The target is a GIY-YIG domain-containing protein from a viral metagenome.

Target sequence: MENDENDENDEHDENINNIVKEEWYCYILRNKQQRYSHLTYNGSTNNPKRRLRQHNEEIAGGARYTHGRNGGWEIYALLTGFIDHKNALSCEWRIKHTNGKPGKRPSNHLGVVGRIVGLNEILKLSKWTSKCLVENKDVNYRLYIAEDMAKYINNNDLPDNIDVISGIPEF

Starting sequence of the 76-residue minibinder: MTAEELQQKLLAEILKKNKKKTFKDYEDMSKYIKKIEKELKKVIKKEPSFTEDEKDDVIEYILSILNEKFFEQLQQ

The two are predicted to dock like this:
């Protein structure tokens, strides 16, 4: 479902990074329109508010997959606490490829609920990918999850370094 | 018949056939989802009027909905 296989295609405000310490996010979108309510998309950004506006075609710069659907995209899972941009990019890749293999996610990780099931599994990993220099246990992650999706997160099974918060911050 | 009409028809048939289906655990559910995917591919490959993209969209739509429905059943 993600049309963007290149890490550099996600929106990043590189000029701002030299002035202010940036916070990186990995997000998963769903669509509020009933005809698109099964569609999902994931990405990463240092500016979730601007990125969401891009996906909703309020400003230029969205993604091919999210374009042409008359907006309606919303973030329903948002992960942060990454130590740097590379850390977030590794996680973005793993959210897209929950089994660690390029190509399509396993069929049981498709759709709005399937994405969260896959997220539960990958949040237990010691590293997002084999090339990561950082062990996940050494990073304090915060996961914001939409209230209606919180029941699909098994917080008791997640590692201590994952803080789960019901509700998506306003952007 | 449109791709959207086929999506609804196949989904309704699958949901009807699986109305009382229960799962032992998530692994059991995951194996069952893969079984349904395989059968869907067989049925949809025989549709001469759809592009490969349309066939893929139908399969993904149905699997996305089934994951939601079956996982809800497993949680209960």
């Amino acid at each position: 479902m993600e049309n963007d296989e290149n890490d550099e295609n996600d929106e990043h405000d590189e000029n701002i990074n030299n002035i202010v310490k940036e916070e990186w996010y990995c997000y998963i979108l769903r669509n509020k329109q009933q005809r698109y309510s099964h569609l999902t998309y994931n990405g990463s950004t240092n500016n979730p508010k601007r990125r969401l506006r891009q996906h909703n075609e309020e400003i230029a710069g969205g993604a091919r997959y999210t374009h042409g659907r008359n907006g309606g995209w919303e973030i329903y899972a948002l992960l942060t606490g990454f130590i740097d941009h590379k850390n977030a990019l590794s996680c973005e890749w793993r959210i897209k490829h929950t089994n660690g293999k390029p190509g399509k996610r396993p069929s049981n990780h498709l759709g709005v609920v399937g994405r969260i099931v896959g997220l539960n599994e990958i949040l237990k990993l010691s590293k997002w990918t084999s090339k990561c220099l950082v062990e996940n246990k050494d990073v304090n992650y915060r996961l914001y999850i939409a209230e209606d999706m919180a029941k699909y997160i098994n917080n008791n099974d997640l590692p201590d370094n994952i803080d789960v918060i019901s509700g998506i911050p306003e952007f | 018949m449109t791709a959207e009409e086929l999506q609804q028809k196949l989904l309704a048939e699958i949901l009807k056939k699986n109305k009382k289906k229960t799962f032992k655990d998530y692994e059991d559910m995951s194996k069952y989802i893969k079984k349904i995917e395989k059968e869907l591919k067989k049925v949809i490959k025989k549709e001469p009027s759809f592009t490969e993209d349309e066939k893929d969209d139908v399969i993904e739509y149905i699997l996305s909905i089934l994951n939601e429905k079956f996982f809800e059943q497993l949680q209960q």

Every structure and every effect on binding described here comes from computation, not experiment.

## Mutant 1: Ser30Val

Following Ser30Val, the complex with the target is predicted to be more stable. Ser30, in the binder's second helix, hydrogen-bonds to target Asn108 and rests against it. Valine has no hydroxyl, so it keeps only the packing. One turn away, binder Tyr26 stops packing against Asn108 and gains a hydrogen bond to target Glu121. A small nonpolar group may fit this spot better, or the benefit may come through Tyr26. Val30 is carried into the parent sequence, the best design so far, on which each new mutant is built.

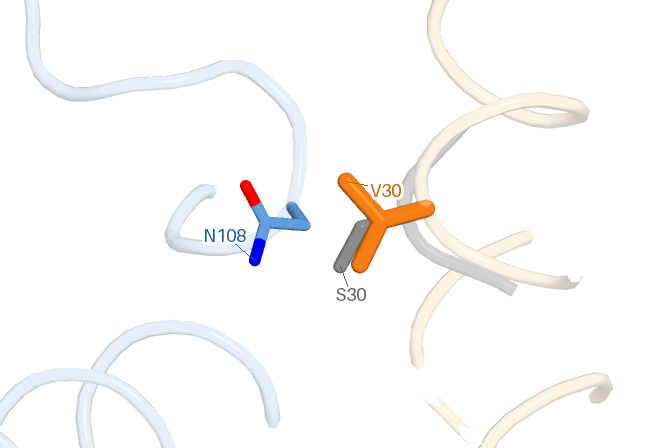
Ser30Val beside target Asn108, with the old side chain in gray, the new one in orange and the target in blue. Only one of the repeated predictions is pictured each time, with dashes for its possible hydrogen bonds; only those that persist from model to model count as bonds in the text.

## Mutant 2: Asp56Gln and Asn67Phe

Introduced together, Asp56Gln and Asn67Phe are a large setback for predicted binding. Both sit in the binder's third helix. Asp56 forms a salt bridge with target Lys104, whereas neutral glutamine finds no lasting partner. Asn67 hydrogen-bonds to the backbone of target Ser107 and Leu110 and lies against Asn108, all in one loop. A phenyl ring cannot make those bonds. The binder adopts a different pose, with Phe67 against target Ile16, His85 and Leu89. Losing the hold on the loop is a plausible cause, though the swaps are not separated. Neither is kept.

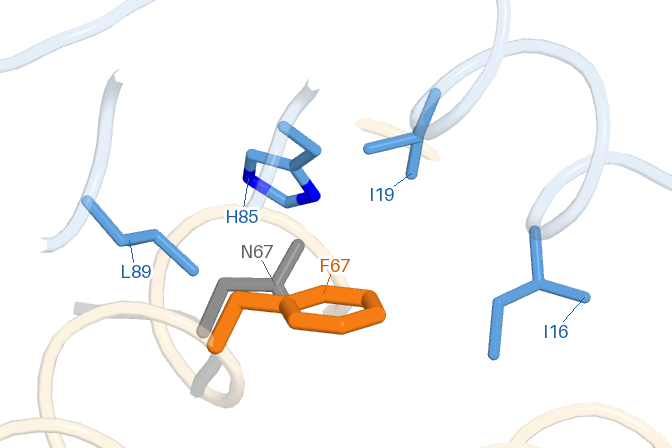
Asn67Phe near target Ile16, Ile19, His85 and Leu89, with the old binder laid onto the new pose.

## Mutant 3: Glu68Leu and Glu72Ser

With Glu68Leu and Glu72Ser, modelled engagement of the target wanes. In the third helix, Glu68 leans on target Val113, while Glu72 makes a salt bridge with target Lys151 and a hydrogen bond to Tyr152. Leucine might seem a natural partner for valine, yet it only grazes Val113, and the short serine hardly reaches Tyr152. Binder Tyr26 also loses its bond to target Glu121. New packing of binder Glu37 and Leu63 against target Ser107 apparently cannot compensate, and the parent sequence stands.

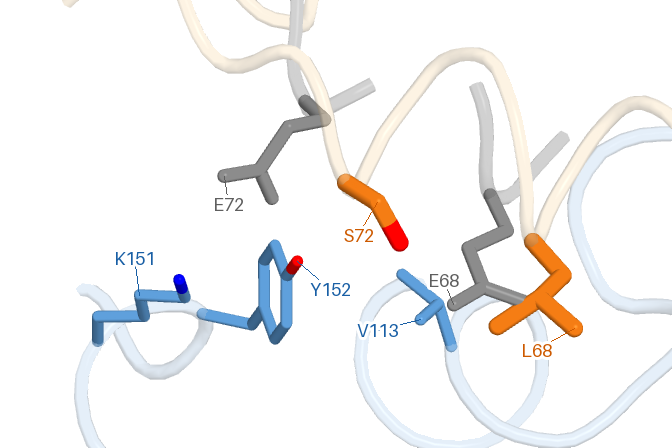
Glu68Leu and Glu72Ser with target Val113, Lys151 and Tyr152.

## Mutant 4: Tyr61Gln and Glu68Leu

For Tyr61Gln with Glu68Leu, the prediction is sharply reduced binding. In the parent sequence, these third-helix positions pack against target His38 and Val113, respectively. The mutant cannot be placed reliably on the target, so it offers no new contacts to interpret. Since mutant 3 still docks with Leu68, suspicion falls on the loss of the tyrosine ring, alone or in combination with that swap. Both are dropped.

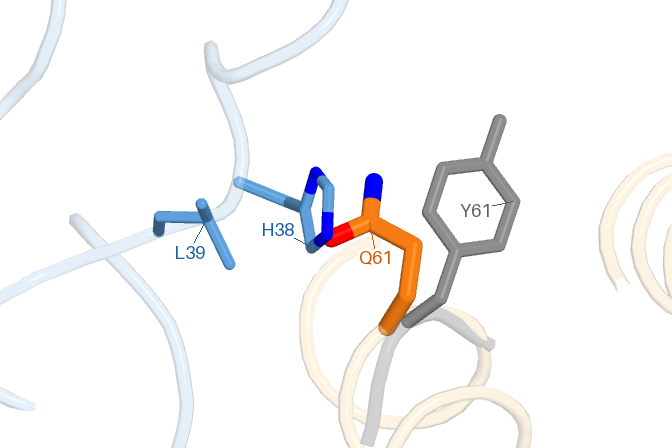
Tyr61Gln near target His38 and Leu39, with the mutant laid onto the earlier design's pose.

## Mutant 5: Val30Ile and Glu37Gln

The binder carrying Val30Ile and Glu37Gln falls far short of the parent sequence in predicted binding. Both swaps are in the second helix, where Val30 touches target Asn108 and Glu37 hydrogen-bonds to target Ser107. The changes look mild: isoleucine adds one carbon, and glutamine removes a charge while keeping the shape. Even so, no trustworthy binding arrangement emerges. Crowding at Asn108 is one possibility, but this pair alone cannot assign the blame. The parent sequence stays as it is.

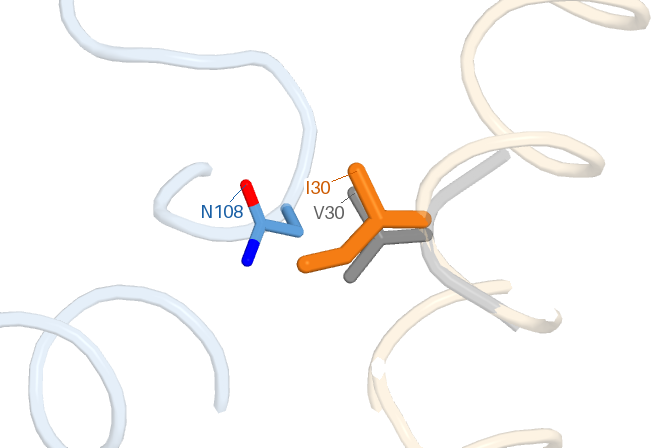
Val30Ile beside target Asn108.

## Mutant 6: Lys34Ile and Glu37Ala

The Lys34Ile and Glu37Ala mutant is expected to be a weaker binder than the parent sequence. Lys34, also in the second helix, only brushes target Ser107, and isoleucine makes no consistent contact. Alanine at 37 gives up the hydrogen bond to Ser107 and scarcely reaches it, although binder Ile33 picks up contact with target Asn108. This edge of the interface may prefer long polar side chains, which can lie by the loop while staying hydrated. Neither swap is retained.

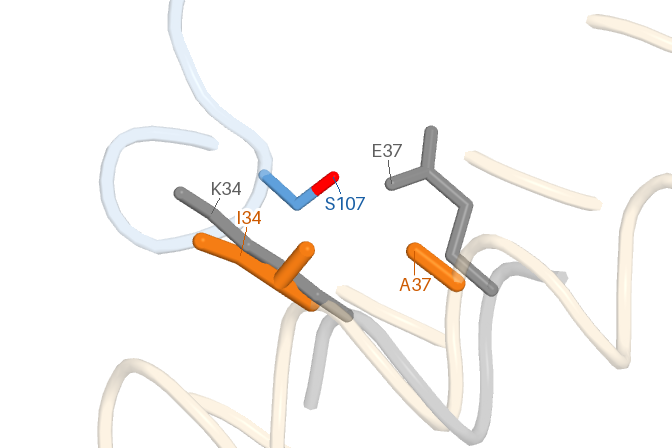
Glu37Ala and Lys34Ile around target Ser107.

## Mutant 7: Tyr61Met and Phe71Val

After Tyr61Met and Phe71Val, the modelled complex is less stable. Methionine preserves the contact that Tyr61 makes with target His38. Further along the third helix, Phe71 spans a hydrophobic patch of target Val113, Val117 and Tyr152, and the smaller valine no longer reaches Val117. The salt bridge from binder Asp56 to target Lys104 disappears too. Poorer coverage of the patch is a reasonable explanation, though methionine may contribute. The pair is discarded.

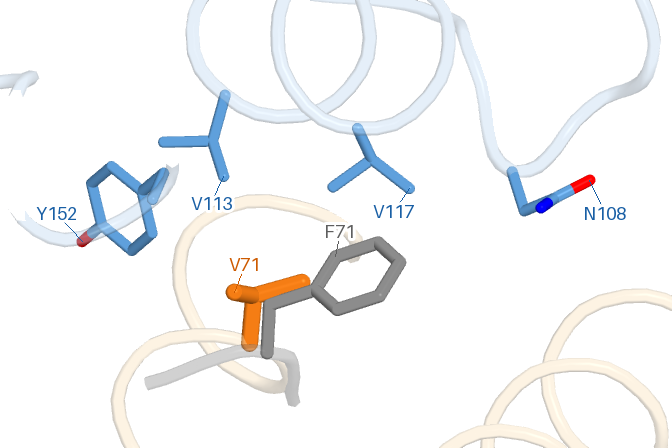
Phe71Val among target Asn108, Val113, Val117 and Tyr152.

## Mutant 8: Phe71Tyr and Glu72Asp

Placed in this binder, Phe71Tyr and Glu72Asp are an improvement for predicted binding. Tyrosine keeps an aromatic ring on target Val113, Val117 and Tyr152. Aspartate, one carbon shorter than glutamate, loses the salt bridge to target Lys151, but it retains the hydrogen bond to Tyr152 and now packs against that residue as well. A closer fit around Tyr152 may outweigh the lost charge pair, although neither swap can be credited alone. Both enter the parent sequence.

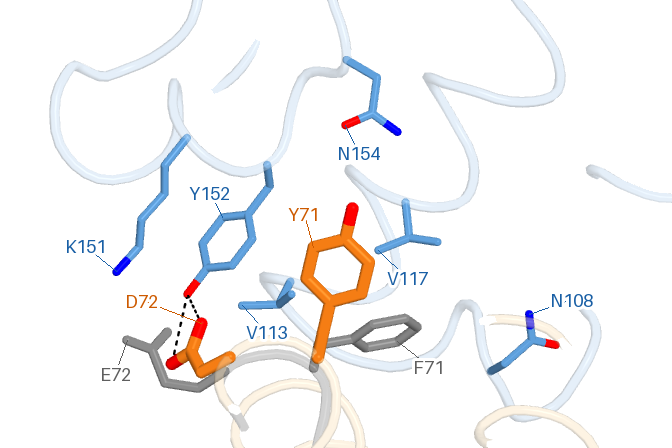
Phe71Tyr and Glu72Asp with target residues including Val113, Val117, Lys151 and Tyr152.

## Mutant 9: Glu68Phe and Asp72Phe

With Glu68Phe and Asp72Phe, predicted engagement of the target drops steeply. The parent sequence has Glu68 against target Val113 and Asp72 bonded to and resting on target Tyr152, while the mutant has no dependable docked position. Two extra rings flanking binder Tyr71 may overcrowd this surface, and they remove two negative charges from the stretch of helix facing target Lys151. Neither swap goes forward.

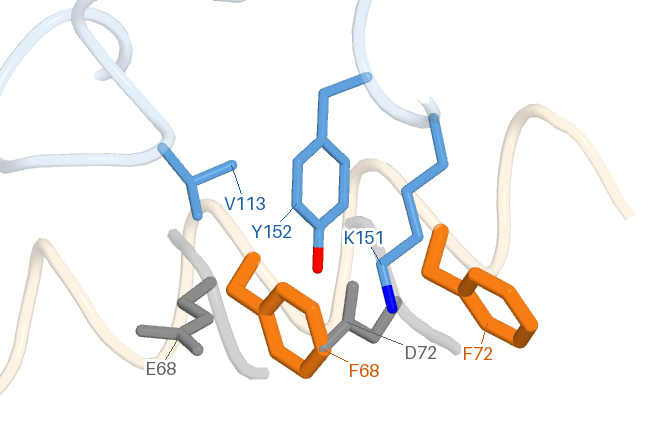
Glu68Phe and Asp72Phe with target Val113, Lys151 and Tyr152.

## Mutant 10: Gln7Lys and Glu37Gln

For Gln7Lys with Glu37Gln, the computed verdict is enhanced binding. Position 7, in the first helix, has no steady contact with the target before or after. Gln37 loses the glutamate's hydrogen bond to target Ser107 and only skims it. Elsewhere, binder Asp57 gains a hydrogen bond to target His38, and binder Asp72 gains a salt bridge with target Lys151. Those bonds may help, but the contacts at the swapped positions do not explain the result. Both swaps join the parent sequence.

Glu37Gln also appears in mutant 5, so Val30Ile now looks the likelier source of trouble there. Likewise, the lost Ser107 bond is probably not the whole story in mutant 6.

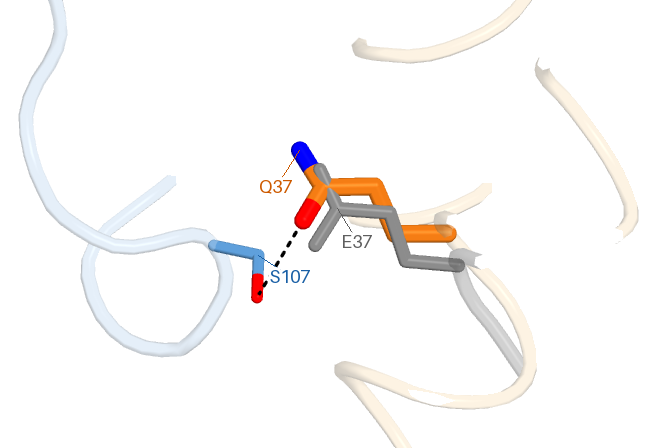
Glu37Gln beside target Ser107.

## Mutant 11: Tyr61Ser and Leu63Val

Carrying Tyr61Ser and Leu63Val, the binder is predicted to underperform the parent sequence by a wide margin. Locally, little seems amiss. Ser61 still touches target His38 and adds a hydrogen bond to it, and Val63 keeps the leucine's contact with target Leu110 while also meeting Ser107. The losses lie elsewhere: binder Ile33 leaves Ser107, Asp57 loses its bond to His38, and Asp72 loses its bridge to target Lys151. Two smaller side chains on the third helix may change how the whole binder sits. They are not kept.

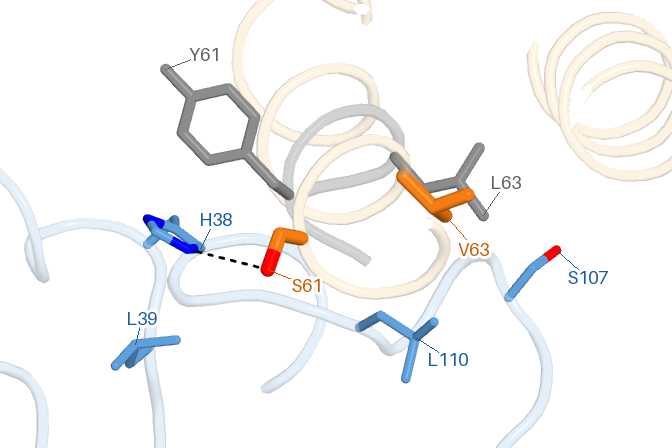
Leu63Val and Tyr61Ser with target His38, Leu39, Ser107 and Leu110.

## Mutant 12: Ile33Val and Asp53Lys

The Ile33Val and Asp53Lys mutant is modelled as a weaker binder than the parent sequence. In the second helix, Val33 rests on target Ser107 as isoleucine does. Asp53, in the third, has no regular target partner, but lysine there puts a positive charge close to target Arg69. Binder Asp57 also loses its bond to target His38. Charge repulsion is a likely contributor, suggesting that a position outside the contact surface can still matter. The parent sequence is unchanged.

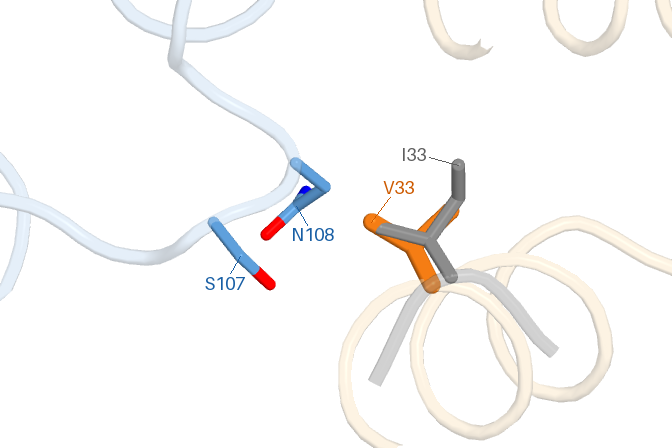
Ile33Val beside target Ser107 and Asn108.

## Mutant 13: Glu68Asp and Tyr71Arg

Following Glu68Asp and Tyr71Arg, the complex is predicted to be far less stable. Both original residues touch target Val113, and Tyr71 also covers Val117 and Tyr152. The mutant's placement is too uncertain to read contacts from. Arginine would bring a charge onto a largely nonpolar patch, and aspartate offers less chain to lay against Val113, so either could be responsible. Both are set aside.

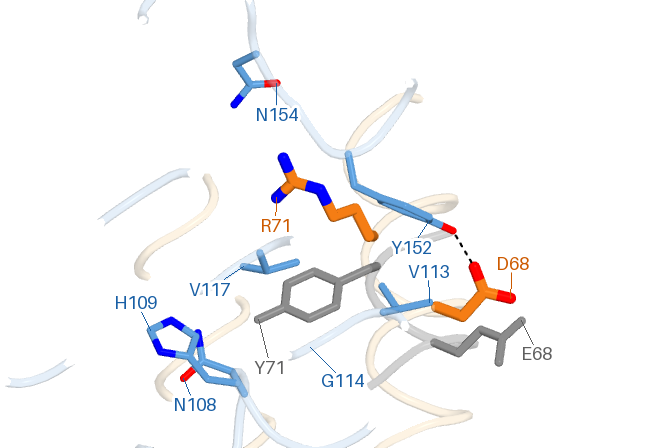
Tyr71Arg and Glu68Asp with target residues including Val113, Gly114, Val117 and Tyr152.

## Mutant 14: Asn67His

Introduced on its own, Asn67His is a major setback for computed binding. Histidine makes neither of the asparagine's hydrogen bonds to the backbone of target Ser107 and Leu110, and it lies against Val113 instead of Asn108. Binder Ile33 and Leu63 also lose their packing on the same loop. Backbone groups have little freedom to adjust to a new partner, so the size and geometry of the asparagine amide probably matter more than polarity alone. Here the effect belongs to a single position, and Asn67 stays.

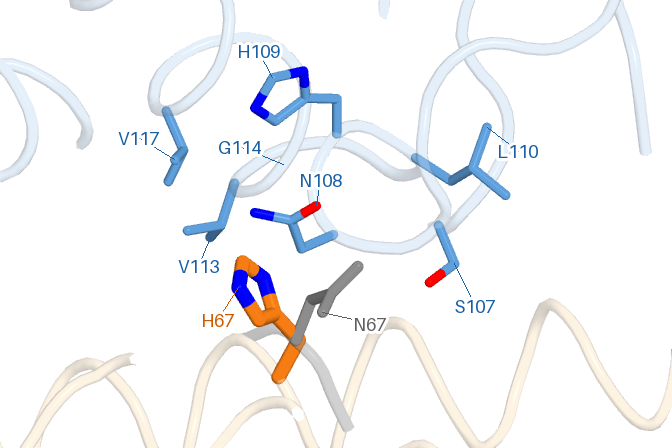
Asn67His with target residues including Ser107, Asn108, Leu110 and Val113.

## Mutant 15: Ile14Val and Gln75Leu

With Ile14Val and Gln75Leu, modelled engagement of the target intensifies. Position 14, in the first helix, makes no lasting target contact with either side chain. Gln75, near the end of the third helix, just grazes target Lys151 and Tyr152, whereas leucine packs against both. A nonpolar side chain suits the tyrosine ring and the hydrocarbon stem of lysine, so Leu75 is the more plausible contributor, though it is not tested alone. Both swaps pass into the parent sequence.

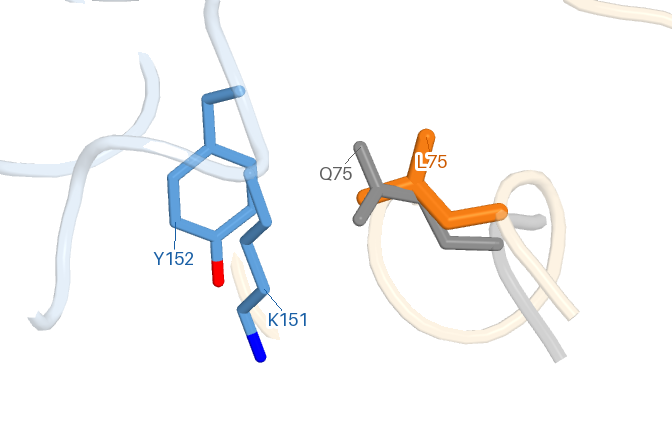
Gln75Leu beside target Lys151 and Tyr152.

## Mutant 16: Glu60Arg and Asn67Thr

For Glu60Arg with Asn67Thr, the prediction is greatly reduced binding. Glu60, in the third helix, lightly touches target His38, Tyr65 and Gly111, and arginine there brings a like charge near target Arg105. Thr67 still meets target Asn108 but lacks both backbone hydrogen bonds. Binder Gln37 gains a bond to target Ser107, while Leu75 slips off target Lys151. Repulsion and a lost hold on the loop probably both count, the latter agreeing with mutants 2 and 14. Neither swap is adopted.

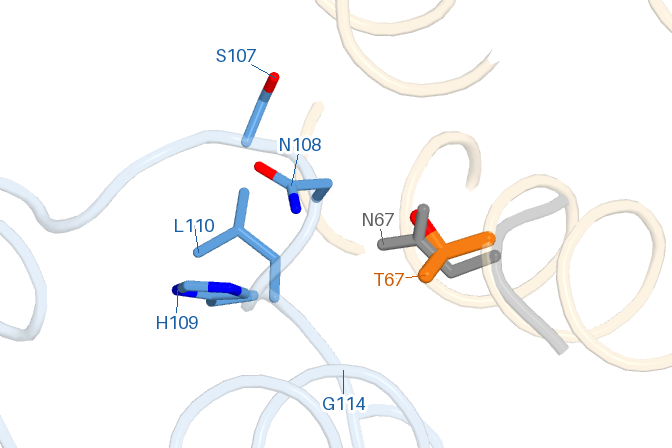
Asn67Thr with target Ser107, Asn108, His109, Leu110 and Gly114.

## The best design

Mutant 15 is the best overall. It carries Gln7Lys, Ile14Val, Ser30Val, Glu37Gln, Phe71Tyr, Glu72Asp and Gln75Leu. Its predicted binding is far better than that of the starting design, and its interface is modelled with confidence.

Final sequence: MTAEELKQKLLAEVLKKNKKKTFKDYEDMVKYIKKIQKELKKVIKKEPSFTEDEKDDVIEYILSILNEKFYDQLLQ

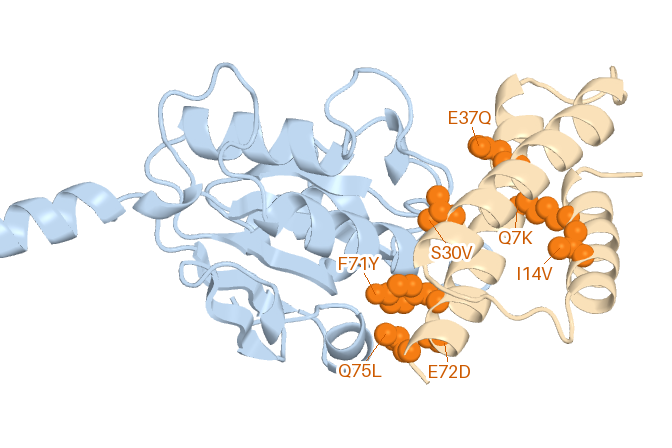
The whole final complex, with the target in pale blue, the binder in pale orange and the side chains that differ from the start as orange spheres.

## What this target wants from a binder

The predictions favor a binder that holds the target loop from Lys104 to Gly111 with two helices. The clearest requirement is asparagine at binder position 67, bonded to the backbone of target Ser107 and Leu110. Around it, binder Ser64 bonds to the backbone of target Gly111, Leu63 meets target Leu110, and Asp56 pairs with target Lys104. From the second helix, Ile33 and Gln37 rest on target Ser107, and Tyr26 bonds to target Asn108 and Glu121. At position 30, valine is preferred to serine, and isoleucine may be too large.

On the target patch of Val113, Val117, Lys151 and Tyr152, the favored binder has glutamate at 68, an aromatic ring at 71, an acidic side chain at 72 and leucine at 75. At target His38, it keeps the ring of Tyr61 and a hydrogen bond from Asp57. These preferences rest on paired swaps or on modelled contacts alone, so they are less certain than those for Asn67 and Val30.

The predictions argue against replacing Asn67, shrinking the rings at 61 and 71, putting a charge at 71, or placing bulky rings at both 68 and 72. They also disfavor positive charges at binder positions 53 and 60, which approach target Arg69 and Arg105.